The binder covers a surface made of a short helix, the loop leading into it and the neighbouring strands. The target is a bacterial addiction module toxin of the HicA family, and the binder is an antibody Fv. The effects described here come from a structure prediction model, and real binding may differ.

Target sequence: MTAKELRHILKAKGCVEVRQNGSHLMVRCGNCPTVIPVHAGEDIGPGLLRKIERQLEPCLGKGWLK

Starting design: VH: QVQLVQSGAEVKKPGASVKVSCKASGYTFTSHDIHWVRQAPGQGLEWMGYIMPKVGLTKYHQNFKDRVTMTRDTSISTAYMELSRLRSDDTAVYYCARANFDDGDYYQLEYWGQGTTVTVSS VL: DIVMSQSPSSLSASVGDRVTITCKSSQSLSFFGMDLNFLAWYQQKPGKSPKLLIYWASNRASGVPDRFSGSGSGTDFTLTISSLQPEDFATYYCQQEAYVVTFGQGTKLEIK

Predicted structure:
């Protein structure tokens, strides 16, 4: 999954992009924060993607990425 | 006890295909990703990709994406990796490995199959 | 791809020695707000599958002896074996999972 694909999913779920610090895009879904790496054409690794999923579960529900 | 049992060794000619199986037991097969990693003789570990068995979603490393196909059969708890257009430098041990639990906290390759030796020779 | 550079490539040591292996990544493996690093260490003995030793840079996997420890953050990571045992002679790999999965080239630990 690319950063572009994930950002599209999160925008559709009502999340807001707060700010970008270098290659790290800070995102908030309600009161749940996360960080997305935003490098051109780079895929998000499976470990980081799982952590993002877990950080947003309190606000988006279990398995929200599926 | 989690177990991943792979199919036996294979000898292939250049240009052929190989399909390695990985039968999982001791857990709910669809709840965890299966990764494939290979190791050429005397060399390091090379990640090939993974499959999410529940939905069949795959991600492949760019070096393999035009030659590798990862599939699964959830009815027999088995993952498959097929590599086509084999070359002599595809000679390696191929491993399957399981990532985190569905409700687990970490995403690391904790359980590994025994490896499948594939030899590609003319 | 993220390059994982291990040092040294090989190492000779005696039973009882303290051994240190380093791993450098070409990109930071830590992310603001996550308080962890996406770095693992594996041990592999000849003819055997890799074995997970350390996850998230510093957490020992289940059943891994206390003499194994991981440290570091960002781009620089270290695996330490505090008192080398005969069964610890193996090749060690670091691995990152924040991006497309990559492994270090390995460090072969041999008996002196």
């Amino acid at each position: 999954m690319t950063a572009k694909e994930l950002r599209h999913i999160l925008k559709a779920k009502g999340c807001v992009e707060v700010r970008q610090n270098g290659s790290h895009l800070m995102v908030r879904c309600g009161n749940c924060p996360t960080v997305i790496p935003v490098h051109a054409g780079e895929d998000i690794g499976p470990g980081l993607l799982r952590k993002i999923e877990r950080q947003l579960e309190p606000c988006l529900g279990k398995g929200w990425l599926k | 006890q989690v177990q991943l049992v792979q199919s036996g060794a294979e000898v292939k000619k250049p240009g052929a295909s190989v399909k390695v199986s990985c039968k999982a037991s001791g857990y709910t097969f669809t709840s965890h990703d299966i990764h494939w990693v290979r190791q050429a003789p005397g060399q390091g570990l090379e990640w090939m990709g993974y499959i999410m068995p529940k939905v069949g979603l795959t991600k492949y490393h760019q070096n393999f994406k035009d030659r590798v196909t990862m599939t699964r059969d959830t009815s027999i708890s088995t993952a498959y990796m097929e590599l086509s257009r084999l070359r002599s430098d595809d000679t390696a041990v191929y491993y399957c490995a399981r990532a985190n639990f569905d409700d687990g906290d970490y995403y690391q390759l904790e359980y590994w199959g025994q490896g499948t030796t594939v030899t590609v020779s003319s | 791809d993220i390059v994982m550079s291990q040092s040294p490539s090989s190492l000779s040591a005696s039973v009882g020695d303290r051994v240190t292996i380093t791993c450098k990544s070409s990109q930071s493996l830590s992310f603001f707000g996550m308080d962890l690093n996406f770095l693992a260490w594996y041990q592999q003995k000849p003819g055997k599958s890799p074995k997970l030793l350390i996850y998230w840079a510093s957490n020992r996997a289940s059943g891994v002896p206390d003499r194994f420890s991981g440290s570091g953050s960002g781009t620089d990571f270290t695996l330490t074996i505090s008192s080398l045992q005969p069964e610890d002679f193996a090749t060690y790999y670091c691995q990152q999972e924040a991006y497309v999965v990559t492994f270090g080239q390995g460090t072969k630990l041999e008996i002196k």

Binder residues are marked HC or LC for the heavy or light chain and numbered sequentially along each chain, not by an antibody scheme. At the start, LC CDR3 hydrogen-bonds to the target backbone at G45, G47 and L48, where the helix begins. LC CDR1 lays hydrophobic side chains across helix and strands, while HC CDR3 faces target R50 and R54. Each mutant is compared with the template, the best design up to that point.

HC F101→G, in CDR3, makes predicted binding much weaker. The phenylalanine only grazes target R50, yet with glycine the model cannot place the binder reliably. So slight a contact does not explain the loss, which may depend on how this version of the loop holds its shape.

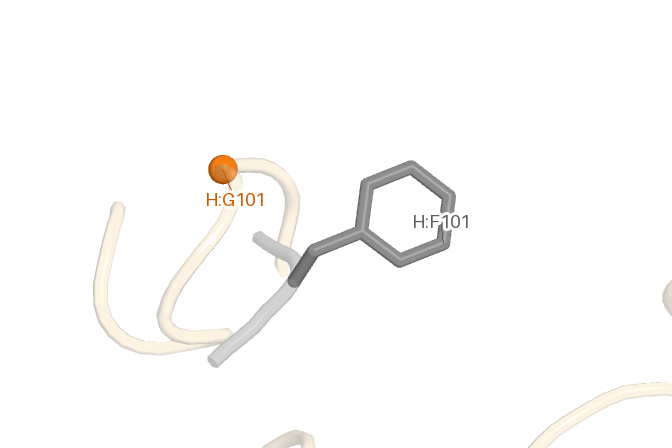
HC F101→G laid onto the template's pose, with the old side chain gray and the new residue orange; target residues, blue in close-ups, are too distant to be drawn. In every panel, a dashed line is a polar contact in that particular model; the text counts only contacts that most of the models share.

HC D105→E scores about level with the template, which is kept. The aspartate forms a salt bridge with target R54, whereas the longer glutamate finds no lasting partner. That particular bridge seems to matter little here, at least while the negative charge remains.

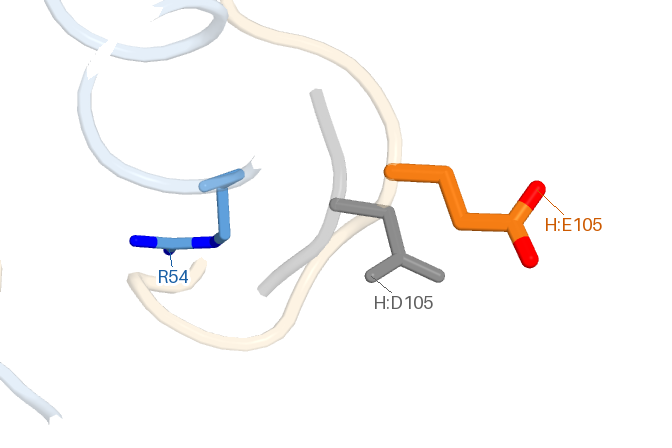
HC D105→E beside target R54.

With HC F101→P/LC F31→L, predicted binding is weaker. Besides altering the light touch of HC F101 on target R50, this mutant removes the CDR1 ring that lies against target H24, V35, P37 and L48, and its placement is uncertain. Leucine may fill that patch less well, or proline may strain HC CDR3; the two cannot be separated.

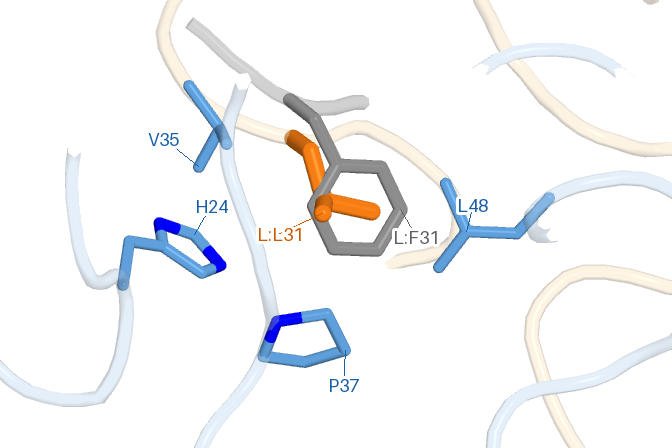
LC F31→L with target H24, V35, P37 and L48.

The HC Y107→R mutant is expected to be a much weaker binder. This CDR3 tyrosine rests against target P46, G47 and R50, and with arginine no dependable arrangement emerges. A flat ring probably suits the exposed helix turn, while arginine would bring a positive charge close to another.

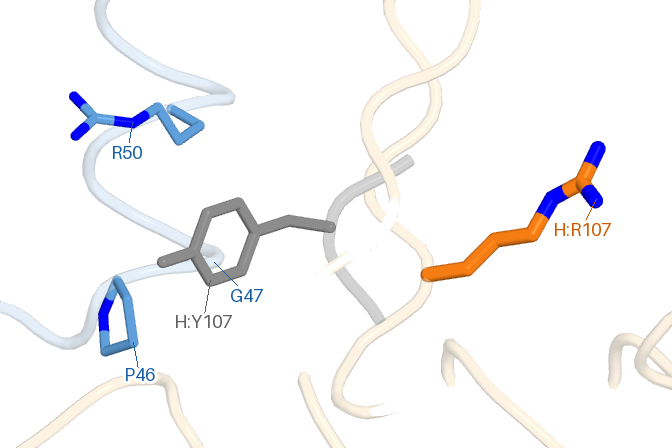
HC Y107→R with target P46, G47 and R50.

HC G104→D scores above the template and is carried forward. The glycine's backbone hydrogen bond to target R50 gives way to a marginal contact with target R54, and HC H35 eases away from target P46. These contacts do not account for the gain, though extra negative charge plausibly suits a loop facing arginines.

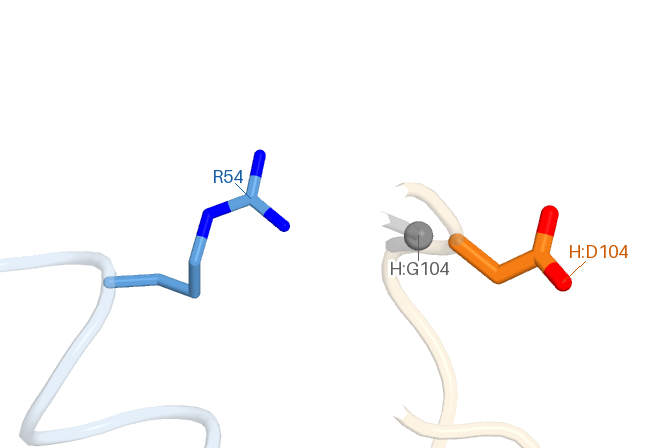
HC G104→D beside target R54.

For HC K59→T/LC A98→Q, predicted binding is much weaker. In the template, the CDR2 lysine brushes target D43 and the CDR3 alanine bonds backbone to backbone with target G45; the mutant has no reliable docking. Glutamine may be too large where the main chains meet, although losing the lysine could also contribute.

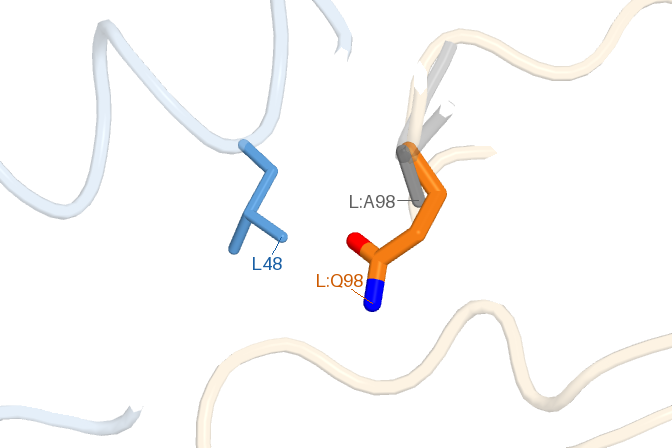
LC A98→Q laid onto the template's pose, with target L48.

HC K59→W scores far below the template. The lysine's contact with target D43 is slight, but with tryptophan the position of the whole binder becomes doubtful. A bulky ring may crowd the loop before the helix, and it also removes a positive charge near an acidic part of the target.

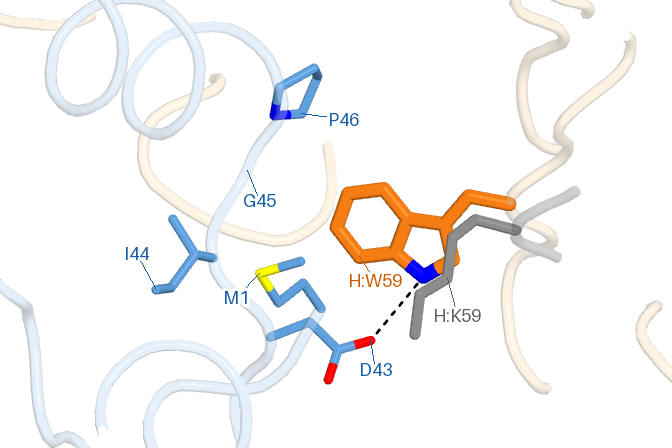
HC K59→W with target M1, D43, I44, G45 and P46.

HC H35→Y/HC Y107→Q gives much weaker predicted binding. The CDR1 histidine sits at the edge of target P46, and HC Y107 covers target P46, G47 and R50. The model finds no convincing complex for the pair. This fits a need for the ring at HC 107, though the larger residue at HC 35 may share the blame.

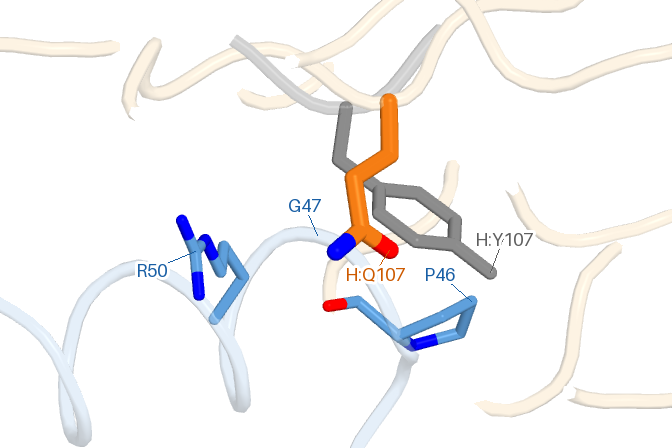
HC Y107→Q with target P46, G47 and R50.

The LC A98→L/LC V100→Y mutant is expected to be a far weaker binder. The alanine's backbone bonds to target G45, and the valine just reaches target D43 and G45. With both enlarged, the binding geometry is unresolved, which suggests little spare room between LC CDR3 and the target loop without showing which replacement is responsible.

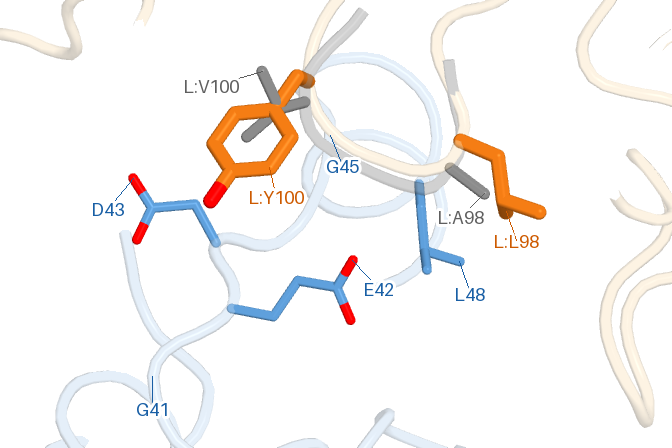
LC A98→L/LC V100→Y with target G41, E42, D43, G45 and L48.

LC L36→Y, in CDR1, scores below the template. Both side chains lie against target K51, and the mutant adds a contact between LC A98 and target L48. Nothing in these contacts explains the drop.

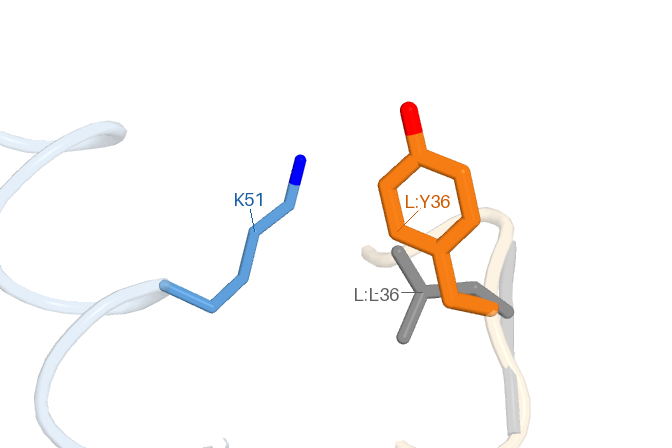
LC L36→Y beside target K51.

With LC F31→Y/LC G33→A, predicted binding is much weaker. The template's phenylalanine meets target H24, P37 and L48, and its glycine makes a backbone hydrogen bond to target Q55. The mutant cannot be positioned with confidence. A hydroxyl may be unwelcome in the largely nonpolar patch, or alanine may resist a turn that glycine allows.

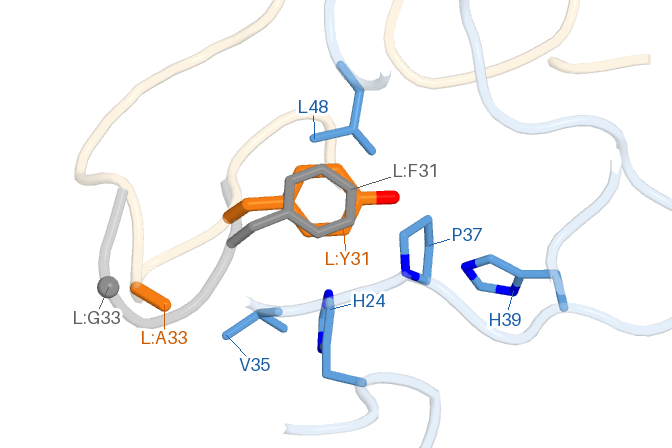
LC F31→Y/LC G33→A with target H24, V35, P37, H39 and L48.

LC E97→D makes predicted binding much stronger, and this mutant becomes the template. Aspartate keeps the main-chain hydrogen bonds to target G47 and L48, and now lies against target P46 as well as G47. The shorter side chain probably fits the tip of the helix more snugly, and negative charge is generally favorable at a helix's amino-terminal end.

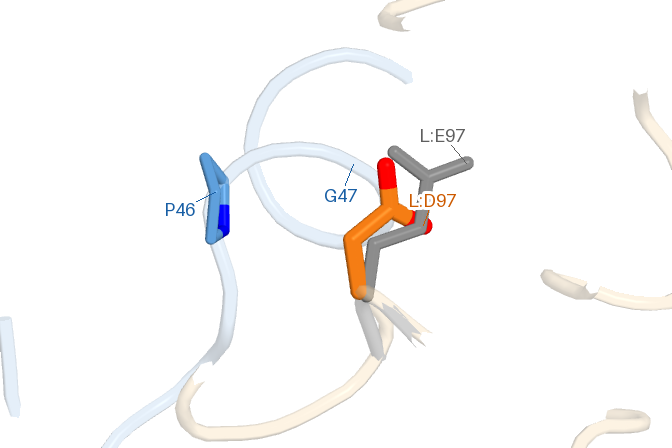
LC E97→D with target P46 and G47.

LC D97→S scores far below this template. Serine preserves the backbone bonds to target G47 and L48 but loses the close fit against target P46 and G47. Those bonds are common to glutamate, aspartate and serine, so the side chain appears to decide the ranking, with aspartate combining charge and a suitable length.

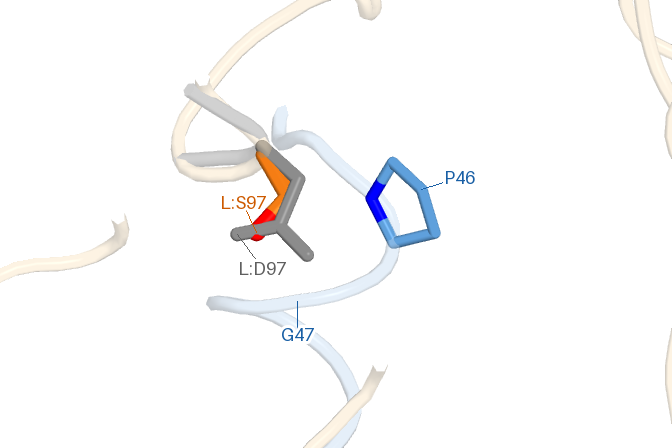
LC D97→S with target P46 and G47.

LC F31→Y on its own is expected to give a weaker binder. Tyrosine retains the contacts with target H24, V35, P37 and L48, reaches target I36, and hydrogen-bonds to the backbone of target V35 and I36. Elsewhere, HC D33 gains a salt bridge to target R50, HC F101 meets target R54 and LC M34 meets target I52. However, LC G33 loses its bond to target Q55 and LC Y99 leaves target P37. Accommodating the hydroxyl may shift the binder at a cost the new contacts do not repay.

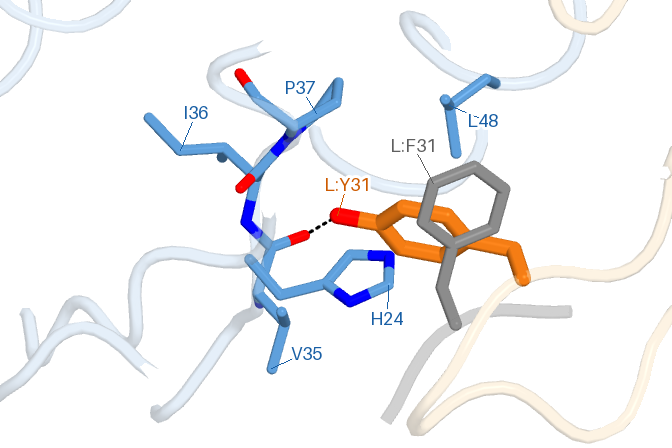
LC F31→Y with target H24, V35, I36, P37 and L48.

For LC F38→W, predicted binding is far weaker. This CDR1 phenylalanine sits against target G47, L48 and K51, and the tryptophan version yields no trustworthy complex. The target glycine lets a ring come close to the helix, and the larger indole probably overfills that space.

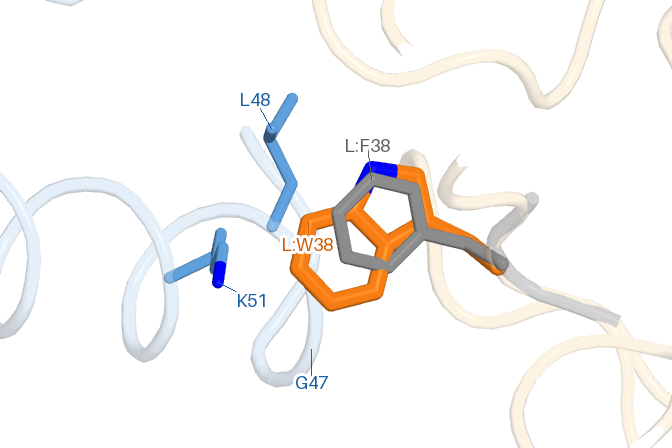
LC F38→W laid onto the template's pose, with target G47, L48 and K51.

HC F101→G/LC F32→P scores above the template, and both replacements are kept. The glycine trades ring contact with target R50 for a backbone hydrogen bond, while the proline meets target H24, M26 and V35 where phenylalanine meets target N21 and H24. HC N100 and HC Y106 gain backbone bonds to target R50, as does HC D104 to target R54, though HC K59 loses its packing against target D43. A more flexible HC CDR3 may wrap the arginines better. Since the same glycine scores far below the starting design when introduced alone, its effect seems to depend on the proline, the aspartates adopted earlier, or both.

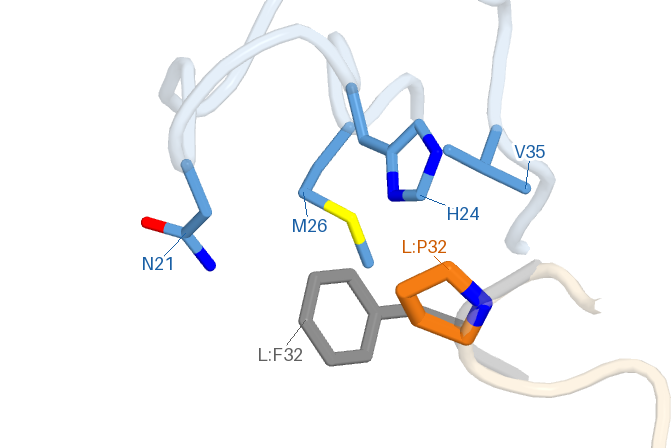
LC F32→P with target N21, H24, M26 and V35.

HC Y107→D leaves predicted binding much weaker. Aspartate still touches target R50 but no longer covers target P46 and G47. HC H35 gains contact with target P46, while HC N100 and HC Y106 lose their bonds to target R50 and LC P32 leaves target V35. Even a complementary charge seems a poor substitute for the ring, which may also brace the loop.

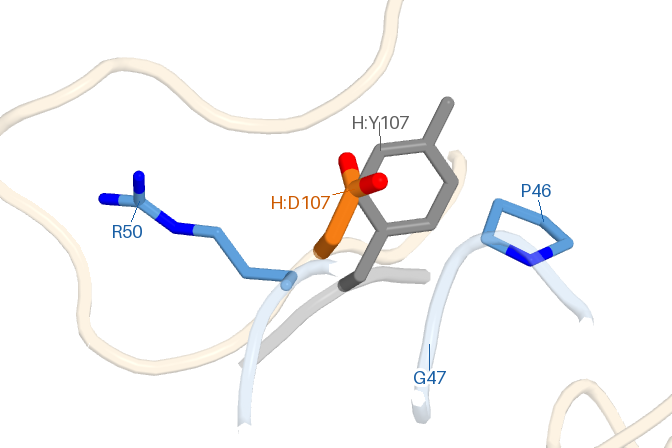
HC Y107→D with target P46, G47 and R50.

The best design of the series carries HC F101→G/HC G104→D/LC F32→P/LC E97→D. It is expected to be a much stronger binder than the starting design, and its interface is modelled with confidence.

Final design: VH: QVQLVQSGAEVKKPGASVKVSCKASGYTFTSHDIHWVRQAPGQGLEWMGYIMPKVGLTKYHQNFKDRVTMTRDTSISTAYMELSRLRSDDTAVYYCARANGDDDDYYQLEYWGQGTTVTVSS VL: DIVMSQSPSSLSASVGDRVTITCKSSQSLSFPGMDLNFLAWYQQKPGKSPKLLIYWASNRASGVPDRFSGSGSGTDFTLTISSLQPEDFATYYCQQDAYVVTFGQGTKLEIK

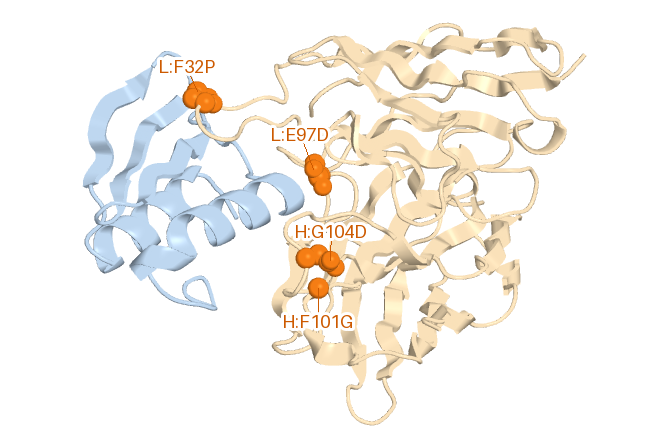
The whole final complex, with the target pale blue, the binder pale orange and the side chains that differ from the start as orange spheres.

The predictions favor a binder that fits closely around the start of the target helix, from G45 to L48. Aspartate is the best residue tried at LC 97, where backbone hydrogen bonds combine with a short acidic side chain. Tyrosine at HC 107 covers the same turn, and alanine at LC 98 lies backbone to backbone with target G45. Along the helix and strands, the preference is for nonpolar residues of the existing size: phenylalanine at LC 31 and LC 38, and leucine at LC 36.

Opposite target R50 and R54, the predictions favor an acidic HC CDR3 that also offers its backbone for hydrogen bonds. In the final model HC D102 and HC D105 form the salt bridges, with HC D104 bonding alongside, while HC K59 pairs with target D43 in the preceding loop. Glycine at HC 101 and proline at LC 32 are supported only as a pair, in a design that already has HC D104 and LC D97.

The replacements to avoid are charged residues at HC 107, serine at LC 97, tyrosine at LC 31 or LC 36, and tryptophan at LC 38 or HC 59. Added bulk at LC 98 and LC 100 also looks unfavorable, though that evidence comes only from double mutants. On this surface, close fit and well-placed charge appear to matter more to predicted binding than simply adding contacts.